Interviewer: The target is a Mov34/MPN/PAD-1 family protein from Cyanophyceae: MALHLSAEHLRAIRQHGEQAFPYEGCGILIGELKGADKIVHELWAVANTWDQAENPLADGESSRRRFLIDPADFKRANDHAVRKGLGILGTYHSHPNHAAVPSEFDRQHAFPWGFSCVIVSVREGKAEEVASWVLDEQEQPQREPMQIWEDKSLPSLVARAG

The starting binder is a nanobody, numbered sequentially along its chain: QVQLQESGGGLVQAGGSLRLSCAASGSIYRIGAAGWYRQAPGKEREFVAGISSRGSTKYADSVKGRFTISRDNAKNTVYLQMNSLKPEDTAVYYCAVSLLFYDDDLGRLEEEYFYWGQGTQVTVSS

Computed backbone of the complex, before any changes:
Amino acid sequence: MALHLSAEHLRAIRQHGEQAFPYEGCGILIGELKGADKIVHELWAVANTWDQAENPLADGESSRRRFLIDPADFKRANDHAVRKGLGILGTYHSHPNHAAVPSEFDRQHAFPWGFSCVIVSVREGKAEEVASWVLDEQEQPQREPMQIWEDKSLPSLVARAG
Amino acid sequence: QVQLQESGGGLVQAGGSLRLSCAASGSIYRIGAAGWYRQAPGKEREFVAGISSRGSTKYADSVKGRFTISRDNAKNTVYLQMNSLKPEDTAVYYCAVSLLFYDDDLGRLEEEYFYWGQGTQVTVSS
């Protein structure tokens, strides 16, 4: 039961977090389920729309402390994934100057059942810890094991069907 | 390919019950907000019931107290339990699912962000 990413995916998540600092960056994880394992194929960096005027979750915080992914981006990513026989596995976002741990807001709003929530901590503009989280049956965050593969190993994951 | 498999429709006498199911398959691993709409012959499609990703529900006035929407996230399935059916409930019922993972206005499931089922006929005889 692990989330599998390439080293390139991990670098992209870290880089996006650094580039978005001091705001939260976010994106969508696209890939496939293989049993209990999630295999990430693509990352879709998307705009953080938290500060937009029509934010139904607005709570006085800004995109320095919150993220929101536009439903249009989810649908566009899903339509793309479907054309490739893939699906949405979850999201990633960055925590500027905070730990790679879900906030109570993240727990309440970021992922009901089964989504991976990948968080990168970015301190003073430099990416630090990256951790993946899933909610358990009591809706409490549990650390999801991450397996990082070198880029040249990624084709072997695809070739092992059967 | 996003595929929605609707089932549970058919012919039933007034006062009877039916349970509609809508299962997402293929590459939708998680359903966000979802709902049921219906269209009777010669009428516009209308909202029947909606359920948010977190389980909050809304109902059209014409079905409150008789219909119950629910979801089973492990099965990626949405249900509509229809009790005390009336001839005016006769329509094609459409499942609508989305990737709306936040609490939004459930009455807006027919918006451009949704995937639609093919429809299942419900016929209530008097």

Designer: Every structure and binding effect here is computed rather than measured.

Interviewer: The first step is Y29I+L99F. The binder's Y29, in CDR1, lies against target E32, L33, G87 and L89, and its L99, in CDR3, against F74 and N78. Does the pair do anything to binding?

Designer: Yes, it weakens predicted binding, so the parent sequence stays. I29 has no stable contact with the target, and F99 only grazes target N78. Both sites lose packing, so I can't blame either alone.

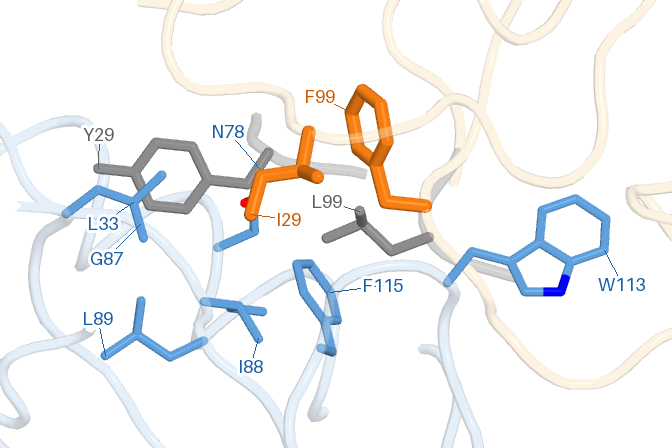
Y29I+L99F near target L33, N78, G87 and L89, with old side chains gray, new ones orange and target residues blue. Here and below, any dashes link polar atoms that lie close in one sampled model; the text follows the consensus of the predictions, so the two can differ.

Interviewer: The binder's R30, in CDR1, touches target W113 and F115 and hydrogen-bonds to the W113 backbone. Does R30F sacrifice binding strength?

Designer: No, predicted strength improves, and R30F joins the parent sequence. F30 gives up the hydrogen bond but settles against target L89, G114 and F115. This largely nonpolar patch probably suits a rigid ring better than a flexible, charged arginine.

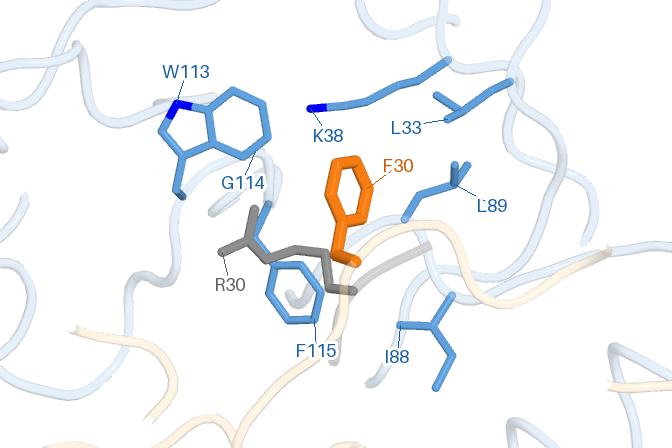
R30F beside target L89, W113, G114 and F115.

Interviewer: Now L99F alone, where the leucine meets target F74 and N78. I need a binder at least as good as the parent sequence. Does this clear that bar?

Designer: Yes, it roughly matches it in the predictions, though it isn't adopted. F99 keeps both neighbors and reaches target I88. There seems to be room for a ring, but the added contact brings no clear benefit.

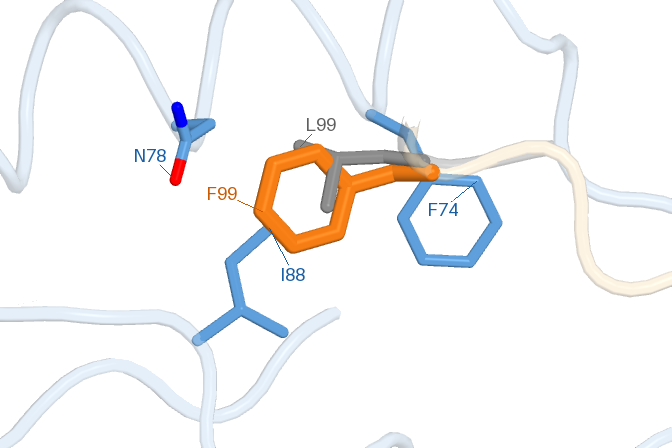
L99F with target F74, N78 and I88.

Interviewer: The binder's F30 rests on target L89, G114 and F115. Would F30I disrupt binding?

Designer: Yes, predicted binding is severely disrupted, and F30 stays. I30 keeps target G114 and F115 but trades L89 for P112. Being hydrophobic evidently isn't enough: a shorter, branched side chain probably can't span the patch as the ring does.

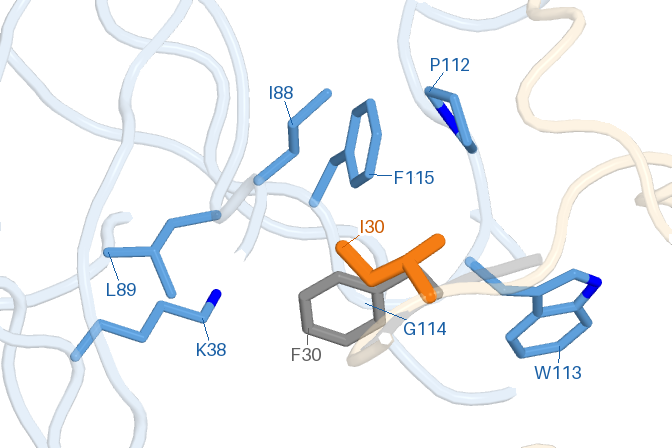
F30I among target L89, P112, G114 and F115.

Interviewer: The binder's Y29 covers target E32, L33, G87 and L89, while Y113 in its CDR3 touches P71 and A72. How does Y29F+Y113N look for binding?

Designer: Poor; predicted binding deteriorates, and neither is kept. F29 retains the tyrosine's neighbors, while N113 only brushes target P71, A72 and K75. The missing hydroxyl at 29 or the asparagine at 113 could be responsible, and the contacts don't settle which.

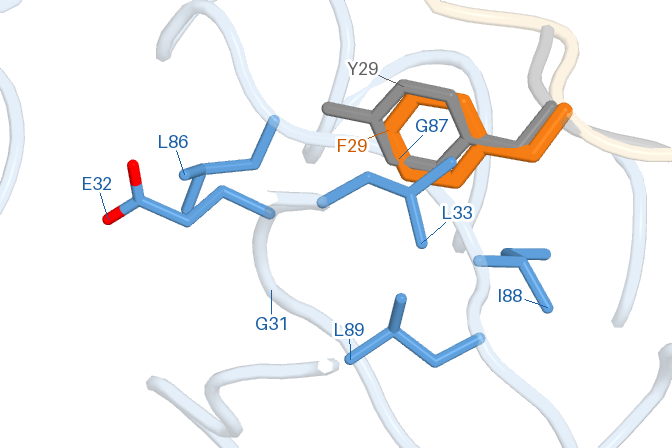
Y29F against target E32, L33, G87 and L89.

Interviewer: Quick question on those same two tyrosines: does Y29I+Y113A make the binder bind better?

Designer: No, it is predicted to bind far worse and is dropped. I29 meets target L33, L89 and F115, and A113 hardly reaches K75. The whole binder shifts, and its F30 loses target L89 and G114. Shrinking both side chains may unsettle how it sits.

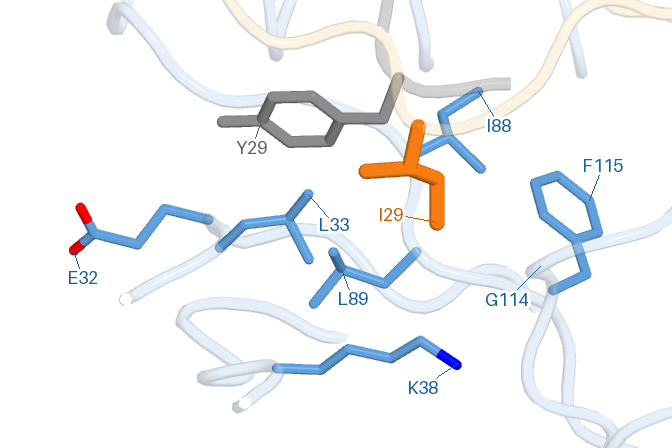
Y29I near target L33, L89 and F115.

Interviewer: Y29N+Y102I pairs position 29 with another CDR3 site. The binder's Y102 contacts target L57, L68 and A110 and hydrogen-bonds to the I69 backbone. Does this affect binding at all?

Designer: Yes, it greatly weakens predicted binding, so the parent sequence stands. The model finds no reliable placement for the binder, leaving no contacts to interpret. Removing rings from two separate patches may leave too little to anchor it.

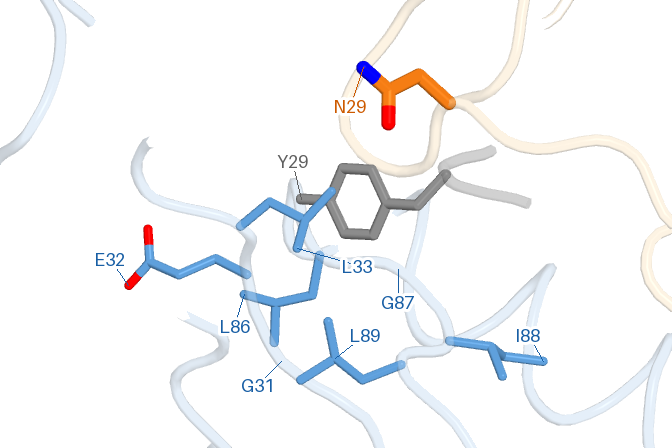
Y29N, laid onto the parent sequence's pose, with target E32, L33, G87 and L89.

Interviewer: Take Y29L alone, replacing the ring over target E32, L33, G87 and L89. Is binding strength sacrificed?

Designer: Yes, in the predictions it is, and Y29 stays. L29 touches only target L33 and G87. The binder's F30 also loses target L89, and its L99 loses F74. The tyrosine may both cover this strand surface and help position its neighbor.

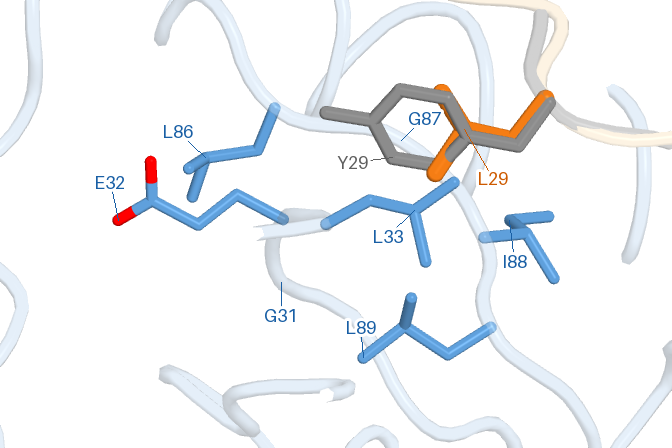
Y29L beside target E32, L33, G87 and L89.

Interviewer: And Y29I alone, at that same spot? Is it at least as good as the parent sequence?

Designer: No, predicted binding falls short, so it is set aside. I29 holds target L33, G87 and L89 but misses E32. The binder's F101 gains target T91 and A110, while its L99 loses F74. Like leucine, isoleucine probably lacks the tyrosine's reach.

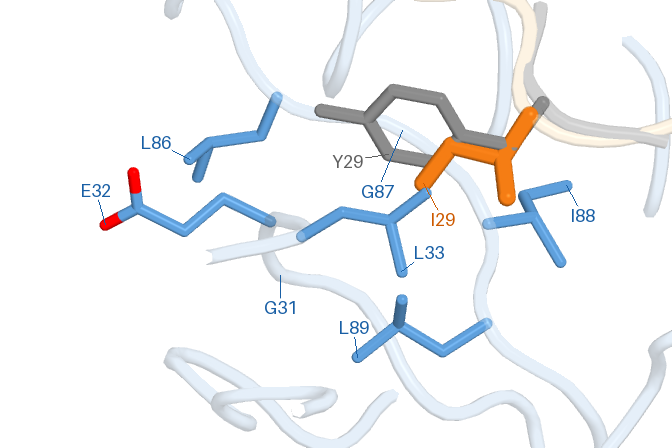
Y29I beside target E32, L33, G87 and L89.

Interviewer: Would Y29Q+Y102F disrupt binding? It replaces the binder's ring over target L33 and L89, and removes the hydroxyl from the one beside L57, L68 and I69.

Designer: Yes, predicted binding is badly disrupted, and the pair is discarded. No trustworthy bound arrangement emerges. I suspect the flexible, polar glutamine, since position 29 has been sensitive, but this step doesn't separate the mutations.

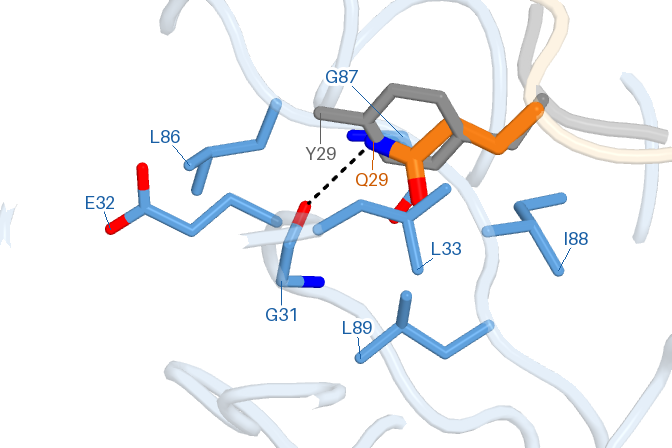
Y29Q with target E32, L33, G87 and L89.

Interviewer: Y29K+R54K changes that CDR1 tyrosine and an arginine in CDR2. The binder's R54 hydrogen-bonds to the backbone of target R107, sits near its positive charge, and forms a salt bridge with E139. How does that look?

Designer: Very poor; predicted binding deteriorates sharply, and neither is kept. K29 finds no lasting contact. K54 touches target Q108 and bonds to its backbone, without the salt bridge. The binder's S27 and Y102 also lose their hydrogen bonds to the target backbone, so the damage appears to spread beyond the mutated sites.

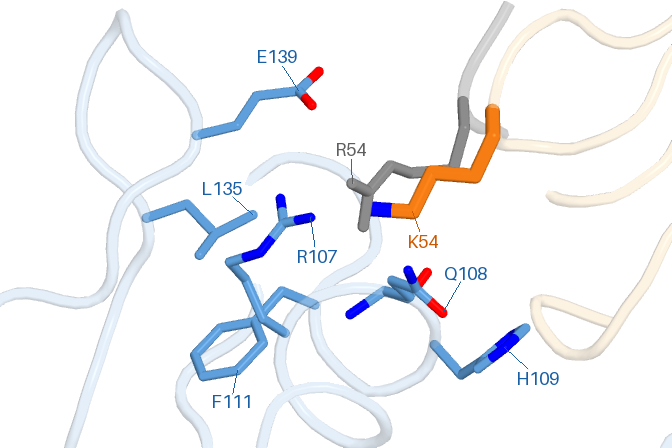
R54K near target R107, Q108 and E139.

Interviewer: Does Y102F+Y113V make it bind better? The binder's Y102 sits among target L57, L68 and A110, bonded to the I69 backbone, and its Y113 lies on P71 and A72.

Designer: Yes, predicted binding goes up, and both enter the parent sequence. F102 loses the hydrogen bond but nestles against target L57, F67, L68 and I69, while V113 just skims K75. The binder's L100 gains target F74, and its F101 gains A110 and F111, though its Y115 loses K75 and D79. CDR3 may seat better overall, but neither mutation can take the credit alone.

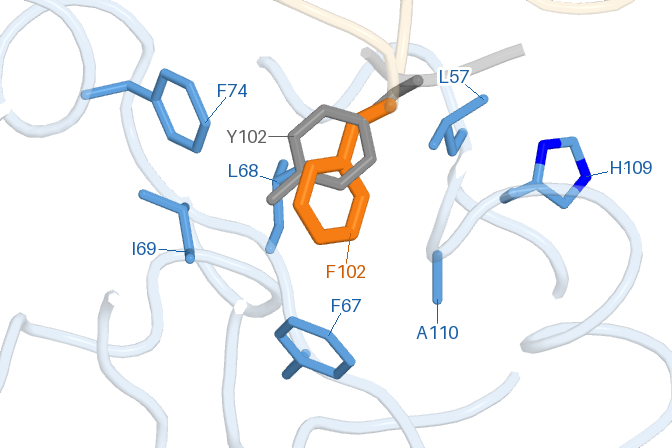
Y102F among target L57, F67, L68 and I69.

Interviewer: In this parent sequence, Y29 keeps its usual neighbors and also hydrogen-bonds to the backbone of target L33. Does Y29I do anything to binding here?

Designer: Yes, it again weakens predicted binding, and Y29 remains. I29 touches target L33, G87 and L89 but loses E32 and the hydrogen bond, and the binder's F30 slips off L89. That suggests both the ring and its hydroxyl are useful.

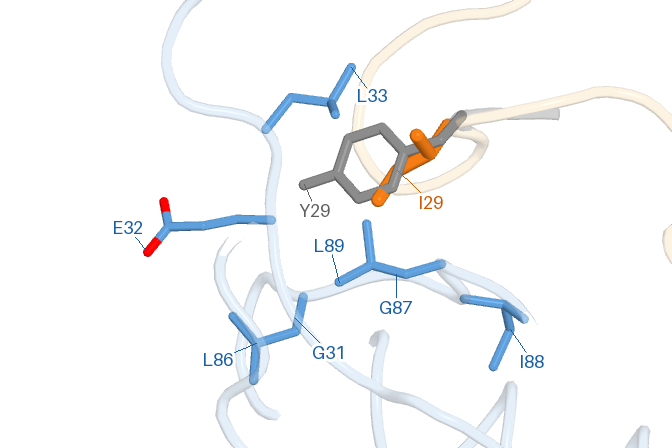
Y29I against target E32, L33, G87 and L89.

Interviewer: The binder's L99 still touches target F74 and N78. Does L99F sacrifice strength in this background?

Designer: Yes, this time predicted strength drops, so L99 stays. F99 adds target K75, but the binder's L100 loses F74 and its F101 loses A110 and F111, the contacts they gained with Y102F+Y113V. The bulkier ring probably disturbs that arrangement, which would explain why it was tolerated before.

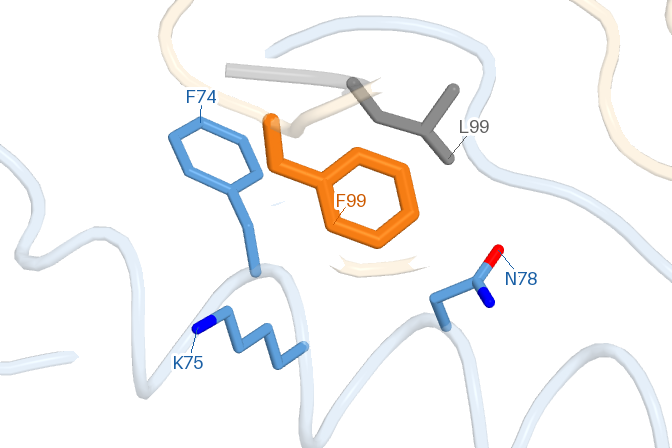
L99F with target F74, K75 and N78.

Interviewer: The binder's F30 now contacts target K38, L89, G114 and F115. Its R54 touches Q108 and bonds to the R107 backbone, close to that like charge. Does F30L+R54K at least match the parent sequence?

Designer: No, it falls far short in the predictions and is dropped. The binder has no dependable docked position. Losing the ring at 30 is a plausible cause, given F30I, but R54K may contribute.

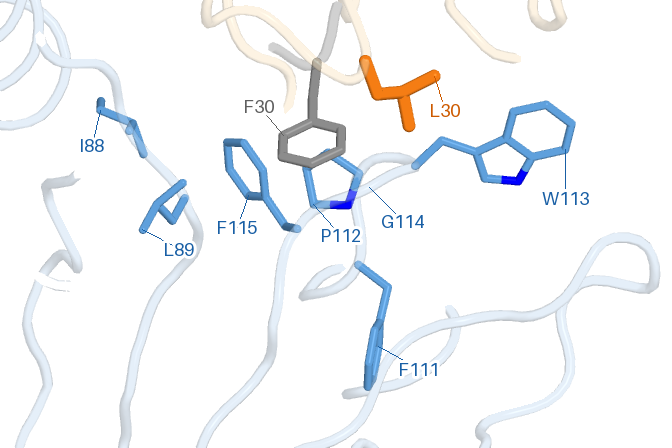
F30L near target L89, G114 and F115.

Interviewer: In the binder's CDR3, F101 contacts target F74, A110, F111, P112 and F115, and F114 contacts F74, K75 and N78. Would F101I+F114H disrupt binding?

Designer: Yes, heavily, according to the predictions, and both phenylalanines stay. I101 keeps its other neighbors but loses target F74, and H114 makes only glancing contact with F74, K75 and N78. The binder's L100 loses F74 too. Loosening the packing around that target ring is the likely cost.

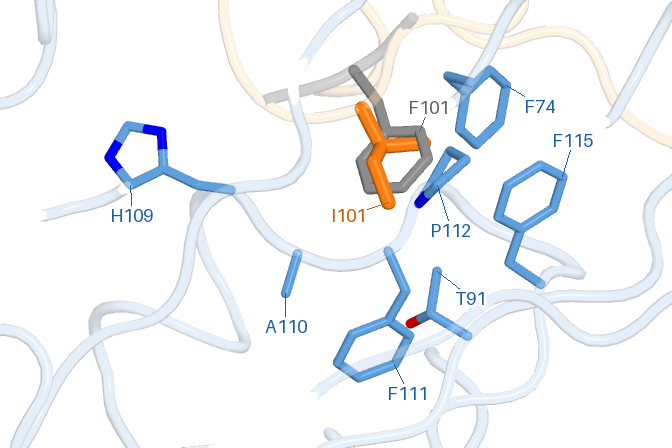
F101I among target F74, A110, F111, P112 and F115.

Interviewer: The binder's F102 lies against target L57, F67, L68 and I69. How does F102Q look?

Designer: Unremarkable, with predicted binding about unchanged, so F102 is retained. Q102 touches target L68 and hydrogen-bonds to the backbone of F67 and I69. The loop's accessible backbone apparently lets an amide make up for lost nonpolar packing.

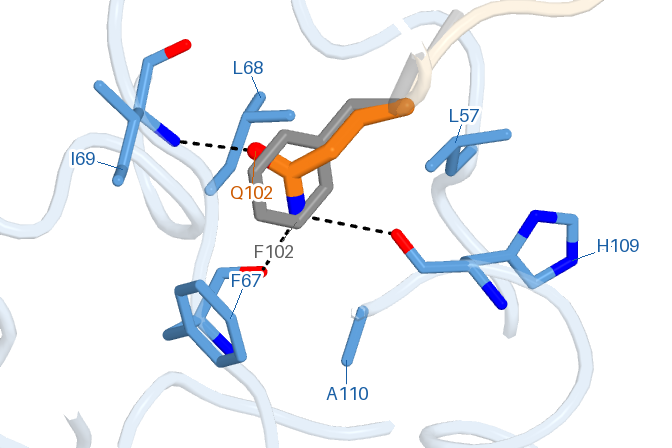
F102Q beside target F67, L68 and I69.

Interviewer: Quick question: does F101I alone improve binding, replacing the ring among target F74, A110, F111, P112 and F115?

Designer: No, it is predicted to bind worse and isn't kept. I101 loses target F111, and the binder's Y29 loses its bond to the L33 backbone. Isoleucine probably underfills this hydrophobic site. The drop is smaller than with F101I+F114H, suggesting that F114H adds its own cost there.

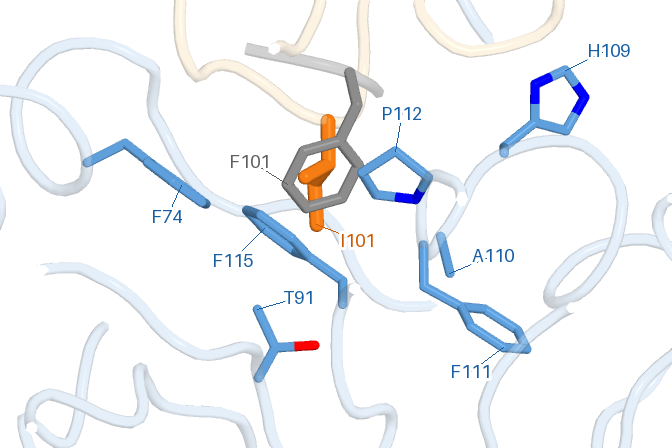
F101I with target F74, A110, F111, P112 and F115.

Interviewer: Which design comes out best overall?

Designer: The one carrying R30F+Y102F+Y113V. It is predicted to bind far better than the start, with a confidently modelled interface: QVQLQESGGGLVQAGGSLRLSCAASGSIYFIGAAGWYRQAPGKEREFVAGISSRGSTKYADSVKGRFTISRDNAKNTVYLQMNSLKPEDTAVYYCAVSLLFFDDDLGRLEEEVFYWGQGTQVTVSS

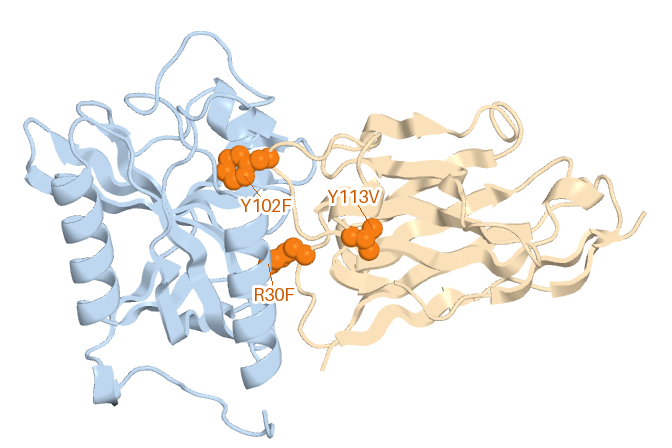
The whole final complex, with the target pale blue, the binder pale orange and the side chains at R30F, Y102F and Y113V as orange spheres.

Interviewer: So what does this target want from a binder?

Designer: The predictions favor aromatic side chains at binder positions 29, 30 and 101. That means tyrosine at 29, covering target E32, L33, G87 and L89 and bonding to the L33 backbone; phenylalanine at 30, spanning L89, G114 and F115; and phenylalanine at 101, between F74 and the A110 to F115 loop.

Around target F74 and N78, they favor leucine at binder position 99 and, less certainly, phenylalanine at 114. Position 102 accepts either phenylalanine for packing or glutamine for backbone hydrogen bonds. Position 113 needs little target contact, though valine's benefit appears only together with Y102F. Arginine at 54 is the cautious choice, since lysine appears only in pairs.

They disfavor smaller aliphatic replacements at 29, 30 and 101, every pair that puts an amide or lysine at 29, and extra bulk at 99 once Y102F+Y113V is in place.